Biochemist: The target is SpaK, a subtilin biosynthesis sensor protein from unclassified Lachnospiraceae, possibly just one domain of it: MFKSIDETDKFSYEDCVLTGIEKAEDGLIMDVEALIVRDNNSQNTNFTESYAGPTAIKFVDGKITDIVKAGFKYYDADGRLIKEVPDEPVVKPQWESLIKTFDGNYLPALDKGDGRYTVEIEMSEDDGTQGNSYLLTIEASGVVITWDRYLNRVGR

The starting binder is a nanobody, numbered sequentially rather than by an antibody scheme: QVQLQESGGGSVQPGGSLTLSCAASGYTSGIYRMGWFRQAPGKENEGVAAILRASGATTYADSVKGRFTISRDNAKDTVYLRMNSLKPEDTAIYYCASRFGYRRGSSVEFYWGQGTQVTVSS

Co-folded model of the target and the binder:
Amino acid sequence: MFKSIDETDKFSYEDCVLTGIEKAEDGLIMDVEALIVRDNNSQNTNFTESYAGPTAIKFVDGKITDIVKAGFKYYDADGRLIKEVPDEPVVKPQWESLIKTFDGNYLPALDKGDGRYTVEIEMSEDDGTQGNSYLLTIEASGVVITWDRYLNRVGR
Amino acid sequence: QVQLQESGGGSVQPGGSLTLSCAASGYTSGIYRMGWFRQAPGKENEGVAAILRASGATTYADSVKGRFTISRDNAKDTVYLRMNSLKPEDTAIYYCASRFGYRRGSSVEFYWGQGTQVTVSS
């Protein structure tokens, strides 16, 4: 079993798929597939980026403190902002039902802040070109990521 | 700053083929998905095809399934749209777009290219 501690920036989430969210006594666990372990990760002795097998992301003492429906910014070819949609809060009574819809959808980002983390969940659209994204704010004392095996190398 | 450079547009007869390309540069990390949108005169933008950068998984609008193929060359940071069996309805400006995953201090970000004209007429 490989165990990475507090190295969330040493993974790539480009293909990451959420397969479950669970509360545990000592934290919050997100199960994922297709997580990429970067070549600078402490647990990567393959000397190249590699897909992990089924992976658990544990937010130690983690709890969700906010959910927003992500806004977006569009930039043209000259780098000018041409459209902006603001974030929309998701009221707490809706969180449980919303979270139940996340399984099987993409997790394209996990970003670390000061004592908190932001996880993006992108809900699939039928045409596959653009979907709604939700940003979950998680307060946690740390993140422990575990997997049992590597799959394929990443073809970059 | 992120740059997307499209090429390959032009005029063809119905039933013809074109291949568009889009090269990405000027980014530090985080392109999650690249794809193509199109805008016909007097219409809203329409998603056409998308590809995940790492795995190469693809999606298509129903109107182009079986006729268009999106592909990638990650060594060149380039995506291609091969368009076969073109119809007059495919006439539009085609825009390359790239999407980044969330990063603190920003919203979800999309970057568009300048667009390339595709015209299908006799």

How does it sit?

Structural biologist: All structures and binding effects here are inferred by computation, not observed. The binder's V108, F110 and W112 pair backbone to backbone with the target stretch from K73 to A77. Its R33 and R99 form salt bridges with target E122, and R99 also with E120. CDR2 lies by target E14, D15 and Y106.

Biochemist: We begin with the binder mutations S55E and T59V. S55 hydrogen-bonds to target D15, while T59 grazes target D127 and G128. What happens?

Structural biologist: The variant is predicted to destabilize the complex. V59 rests against target G128, but E55 loses the bonds to D15, plausibly because two carboxylates repel.

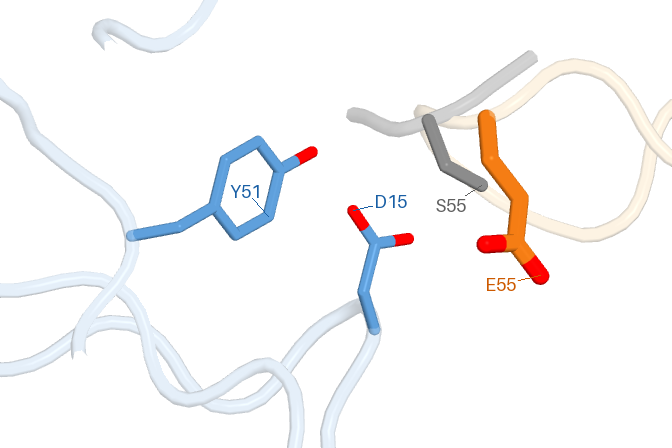
S55E near target D15 and Y51, with the old side chain gray, the new one orange and target residues blue. Throughout, dashed lines are the polar contacts of just the one model drawn; the discussion ignores those that don't recur across predictions.

Biochemist: What about R33H, at the salt bridge to target E122, with S55Y beside target D15?

Structural biologist: That is far inferior by the score. H33 keeps only a hydrogen bond to E122, and Y55 leaves D15 for target A34. Histidine is short and mostly neutral, so lost charge pairing probably contributes.

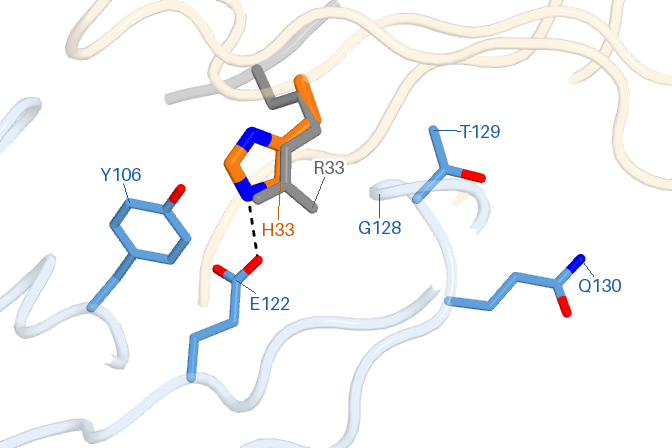
R33H with target Y106, E122 and G128 to Q130.

Biochemist: Next are Y32M and R99L. Y32 lies against target E14, Y106 and P108 and hydrogen-bonds to E122; R99 engages target E120, E122 and S133.

Structural biologist: They are predicted to destabilize the complex severely, and no reliable binding arrangement emerges. Two greasy side chains replace partners of the buried-looking glutamates or their neighbors, which likely leaves those charges unsatisfied.

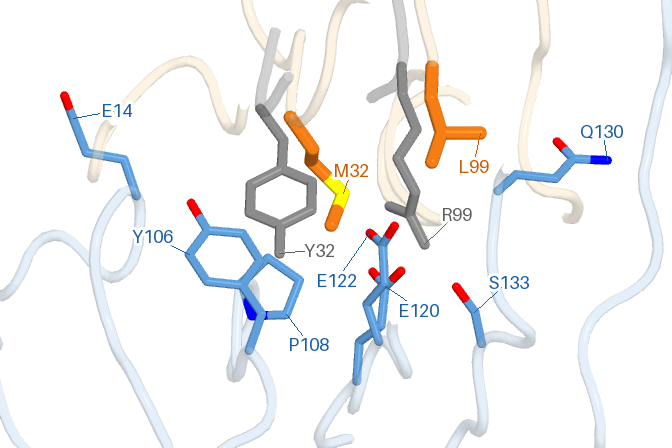
Y32M and R99L among target E14, Y106, P108, E120 and E122.

Biochemist: Suppose Y32 becomes asparagine, Y32N, alongside I31K, where isoleucine only brushes target E14?

Structural biologist: By the score, this is much inferior. K31 still just brushes E14, and N32 makes no lasting contact. Asparagine seems too small to cover the tyrosine's patch.

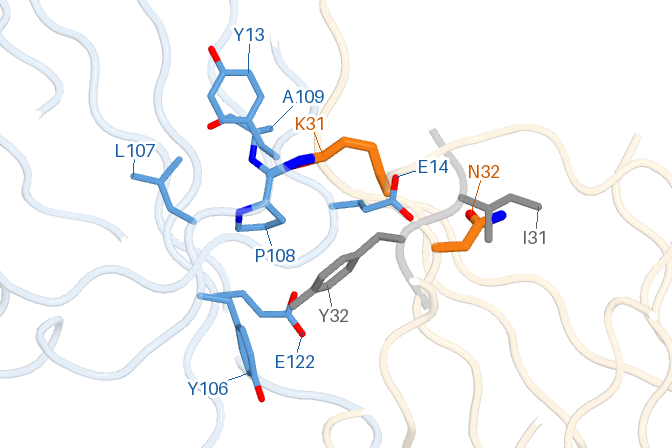
Y32N and I31K near target E14, Y106, P108 and E122.

Biochemist: Now A97Y and F110I, in CDR3. A97 has no stable contact. F110 pairs with the backbone of target K73 and Y75 and leans on Y74 and Q130.

Structural biologist: This pair is predicted to stabilize the complex and becomes the parent, the design we build on. I110 keeps the backbone bonds and nestles against target F72 and Y74, while Y97 just reaches the target's G128 to Q130 loop. Branched isoleucine suits a strand and may leave room for the tyrosine, though neither mutation is tested alone.

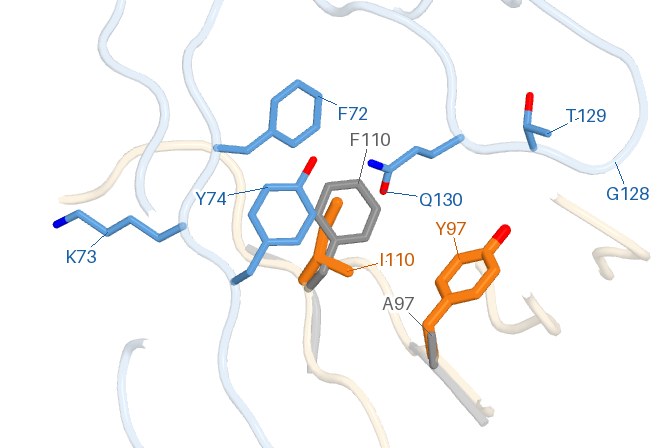
F110I and A97Y with target F72 to Y74 and G128 to Q130.

Biochemist: How about L52Q, Y102Q and R104L? L52 touches target Y106, Y102 covers target D111, T118, E120 and L135, and R104 bonds to the backbone of target K112.

Structural biologist: The variant is inferior by the score. Q52 adds a hydrogen bond to target E122 and L104 meets T118, but Q102 retains only L135 and a backbone bond to E120. Losing the ring's broad coverage may outweigh the gains.

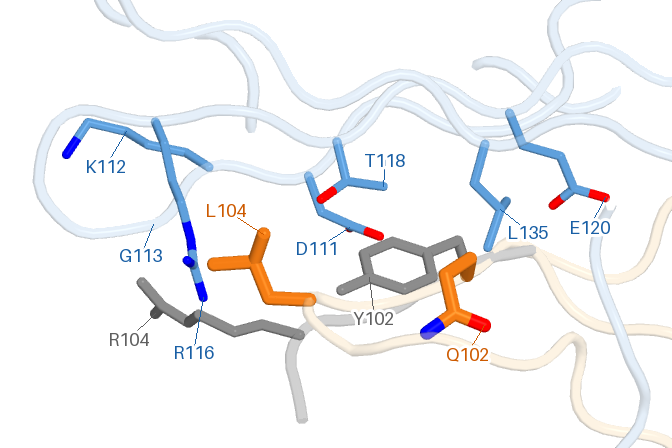
Y102Q and R104L near target D111, K112, T118, E120 and L135.

Biochemist: And Y102R on that same surface, with I31N at the fringe of target E14?

Structural biologist: Together they are predicted to destabilize the complex. N31 remains peripheral. R102 touches target T118 and L135 but forms no salt bridge, so nearby acids apparently do not guarantee a gain from positive charge. The binder's S55 also loses a bond to target D15.

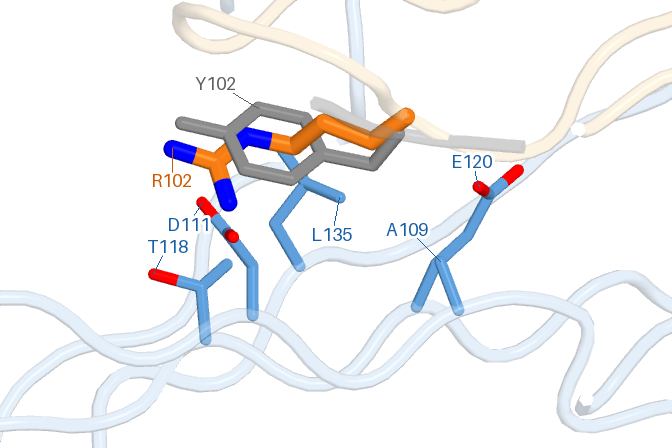
Y102R with target D111, T118, E120 and L135.

Biochemist: Then Y102N, together with Y111L, where the binder's tyrosine rests on target Y75?

Structural biologist: Inferior to the parent by the score. L111 still touches Y75, but N102 gives up target D111 and T118. Reduced coverage is again a reasonable suspect.

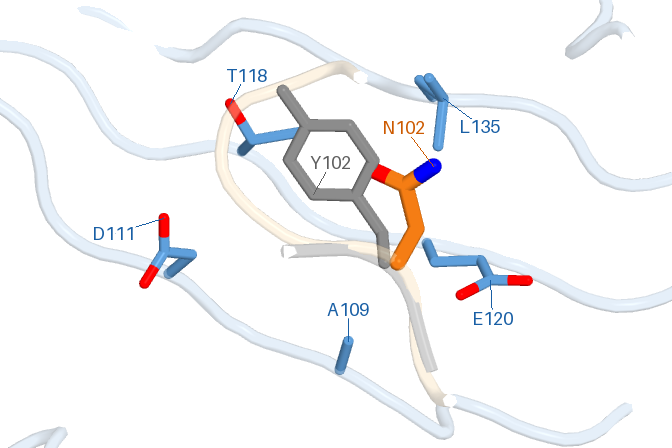
Y102N beside target D111, T118, E120 and L135.

Biochemist: Consider Y102F, R53Y and S107T. Y102 has its usual contacts, R53 sits near the like-charged target R156, and S107 touches target F72 and K73.

Structural biologist: The prediction is that they destabilize the complex. Y53 finds no steady partner, and T107 adds target G71. F102 contacts target A109, T118 and L135 but loses D111 and E120. The tyrosine's hydroxyl may help position the ring, although three mutations blur the cause.

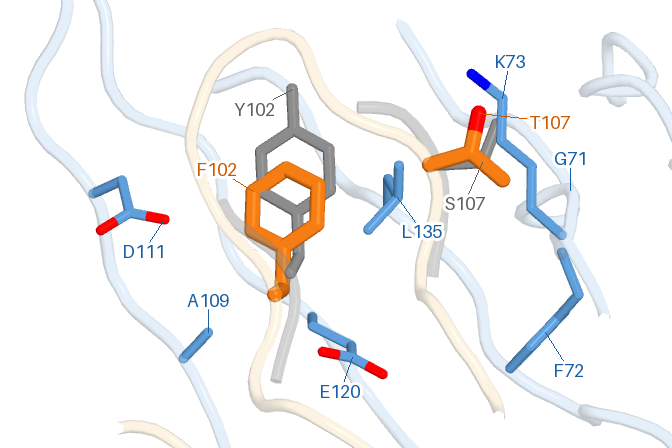
Y102F and S107T with target G71 to K73, A109, D111, E120 and L135.

Biochemist: What of Y32N, R53I and R99G? Y32 and R99 both bond to target E122, R99 also to E120 and S133, and R53 neighbors target R156.

Structural biologist: This variant is far inferior by the score, and the binder shifts. N32 manages a hydrogen bond to E122, but I53 and G99 hold nothing. Removing the arginine's salt bridges probably costs much more than relieving the repulsion returns.

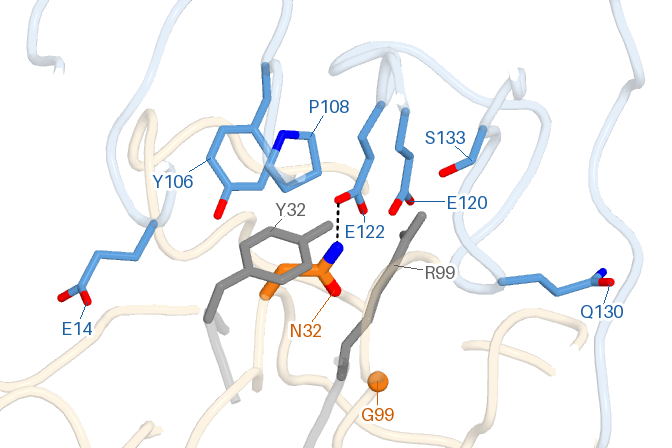
Y32N and R99G near target P108, E120, E122 and S133.

Biochemist: Next, A54V and I110W. A54 touches target E14, and I110 lies against target F72 and Y74.

Structural biologist: These are predicted to destabilize the complex. V54 adds contact with target D15. W110 keeps its backbone bonds but loses F72, so the bulky ring may fit less well. Valine may also be a poor neighbor for two acids.

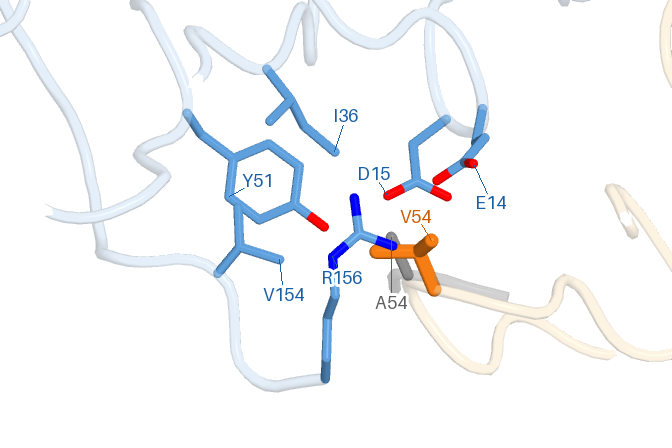
A54V near target E14, D15 and R156.

Biochemist: And R104S with Y111S, replacing side chains that contact the target's K112 backbone and Y75?

Structural biologist: They are about level by the score, so the parent stays. S104 hydrogen-bonds to target D111, and S111 hardly reaches Y75. Either both large side chains are dispensable, or a gain offsets a loss.

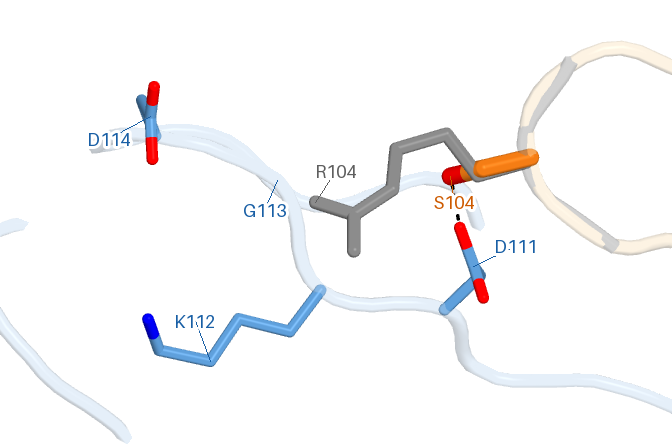
R104S beside target D111 to D114.

Biochemist: Now Y32R, T59L and E109L. Y32 touches target E14 and P108 and bonds to E122, T59 skims target G128, and E109 rests on target Y75.

Structural biologist: The trio is predicted to stabilize the complex and becomes the parent. The binder shifts, and R32 forms salt bridges with both target E120 and E122 while keeping P108. L59 meets target S124, L109 lies along target K73, and Y97 now hydrogen-bonds to target T129. Better charge pairing is a likely contributor, but the credit cannot be divided.

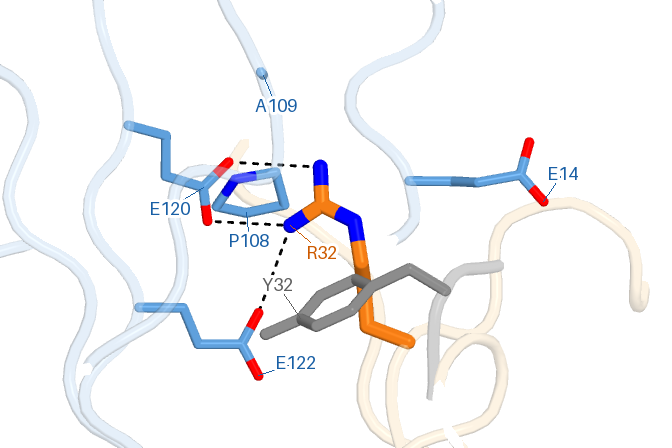
Y32R with target E14, P108, E120 and E122.

Biochemist: What about L52Q, R104K and Y111F? L52 touches target Y106, R104 now only grazes target T118, and Y111 sits on target Y75.

Structural biologist: The predicted stability is essentially unchanged, and we keep the parent. Q52 and F111 preserve those contacts, while K104 has no steady one. These positions appear fairly tolerant.

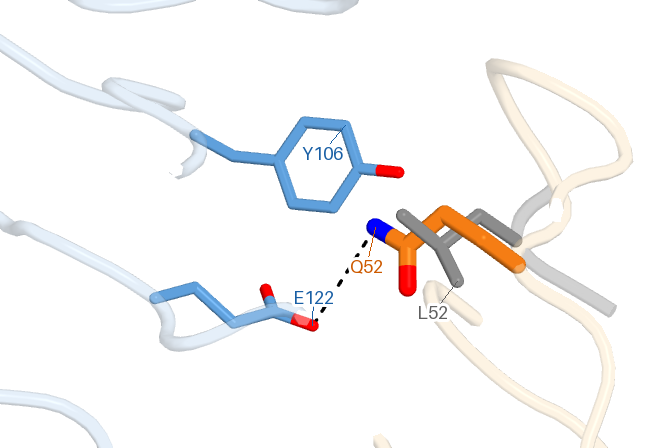
L52Q beside target Y106 and E122.

Biochemist: Take S55T, Y97P and L109I. S55 now skims target D15 and Y106, Y97 engages target T129 and Q130, and L109 touches target K73.

Structural biologist: They are predicted to destabilize the complex greatly, leaving no trustworthy placement. Proline is my main suspect: it removes the tyrosine's bonds and a backbone NH, and could distort the base of CDR3.

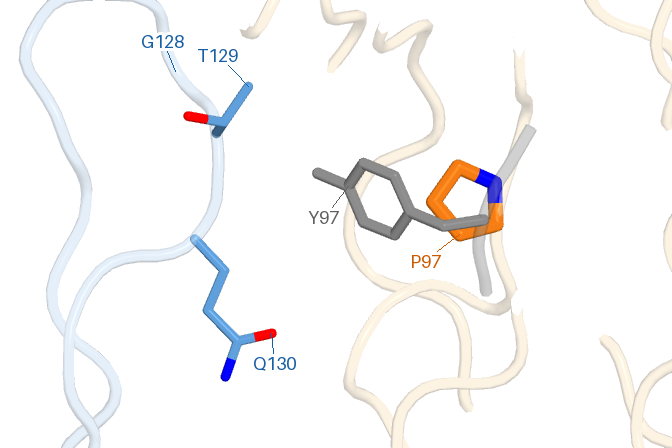
Y97P near target G128, T129 and Q130.

Biochemist: Suppose we revert with R32Y and Y97A, at the target's glutamate pair and T129, and add V108I? V108 pairs with the backbone of target G71 and K73 and touches F72.

Structural biologist: That is inferior by the score. I108 extends to target A70 and E120, but Y32 replaces the salt bridges with a hydrogen bond to E122, and A97 loses the loop. The reversions probably cost the most, leaving isoleucine's own effect unclear.

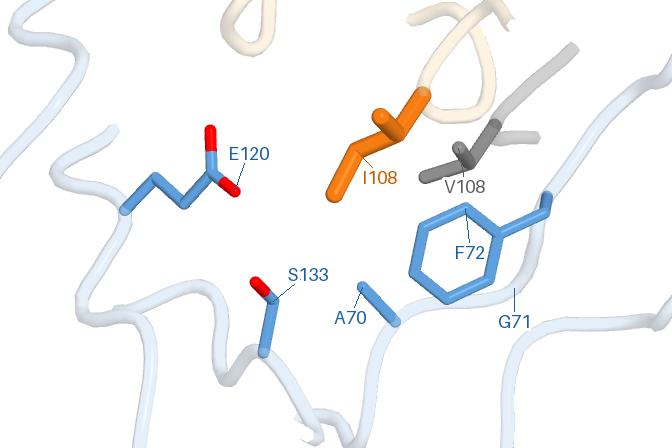
V108I among target A70 to F72, E120 and S133.

Biochemist: Then R32K, R104K and S107N? R32 bridges target E120 and E122, R104 grazes target T118, and S107 touches target G71 and F72 and bonds to D87.

Structural biologist: By the score, the variant is markedly inferior. N107 keeps those contacts and adds target K73, and K104 has none. K32 merely brushes target E14. Since R104K appeared in a neutral variant, I suspect position 32, where arginine's broad guanidinium can span two carboxylates more readily than lysine's amine.

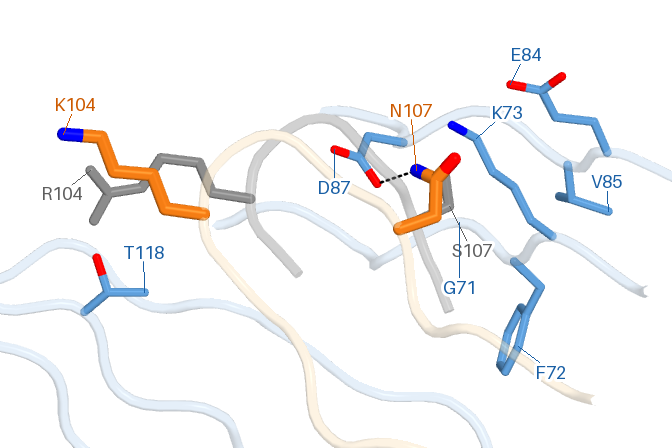
S107N and R104K near target G71 to K73, D87 and T118.

Biochemist: And S107G with V108I, where the serine bonds to target D87 and both residues touch target F72?

Structural biologist: This is predicted to stabilize the complex and becomes the parent. G107 makes only light contact, I108 adds target A70 while keeping the backbone pairing, and the binder's Y102 now reaches D87. Glycine may free the loop to settle as isoleucine fills more space.

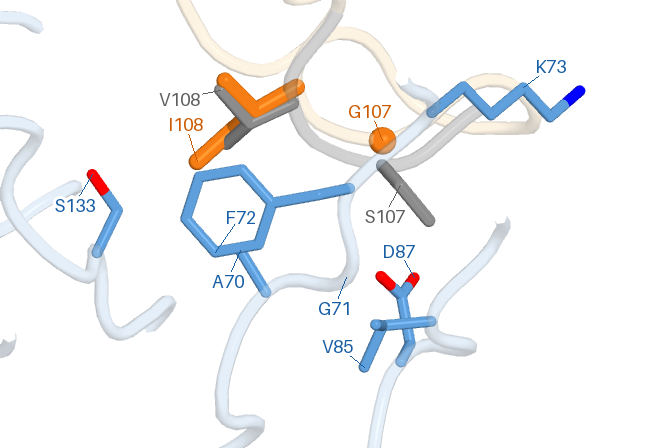
V108I and S107G with target A70 to K73 and D87.

Biochemist: Which design is best overall?

Structural biologist: That one, carrying Y32R, T59L, A97Y, S107G, V108I, E109L and F110I. It is far superior to the start by the score, with a confidently predicted interface: QVQLQESGGGSVQPGGSLTLSCAASGYTSGIRRMGWFRQAPGKENEGVAAILRASGATLYADSVKGRFTISRDNAKDTVYLRMNSLKPEDTAIYYCYSRFGYRRGSGILIYWGQGTQVTVSS

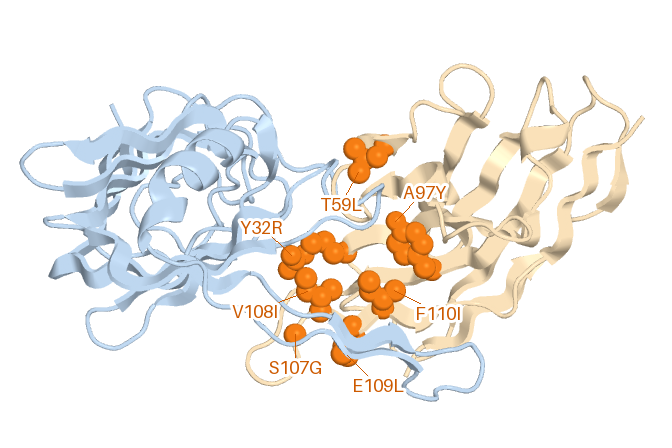
The final complex, with the target pale blue, the binder pale orange and side chains that differ from the start as orange spheres.

Biochemist: So what does this target want?

Structural biologist: The predictions favor binder arginines at 32, 33 and 99 around target E120 and E122. They favor backbone pairing from binder positions 108, 110 and 112 along target G71 to A77, with isoleucines at 108 and 110 against target F72, and glycine just before them. Tyrosine is preferred at 97, for the target's T129 loop, and at 102, over target L135. Leucines at 59 and 109 accompany a predicted gain, while 104 and 111 look flexible in choice.

They disfavor removing those arginines, even for lysine at 32, as well as proline at 97, tryptophan at 110 and an acidic or bulky residue at 55 beside target D15. Every mutation came with others, so each preference remains an inference.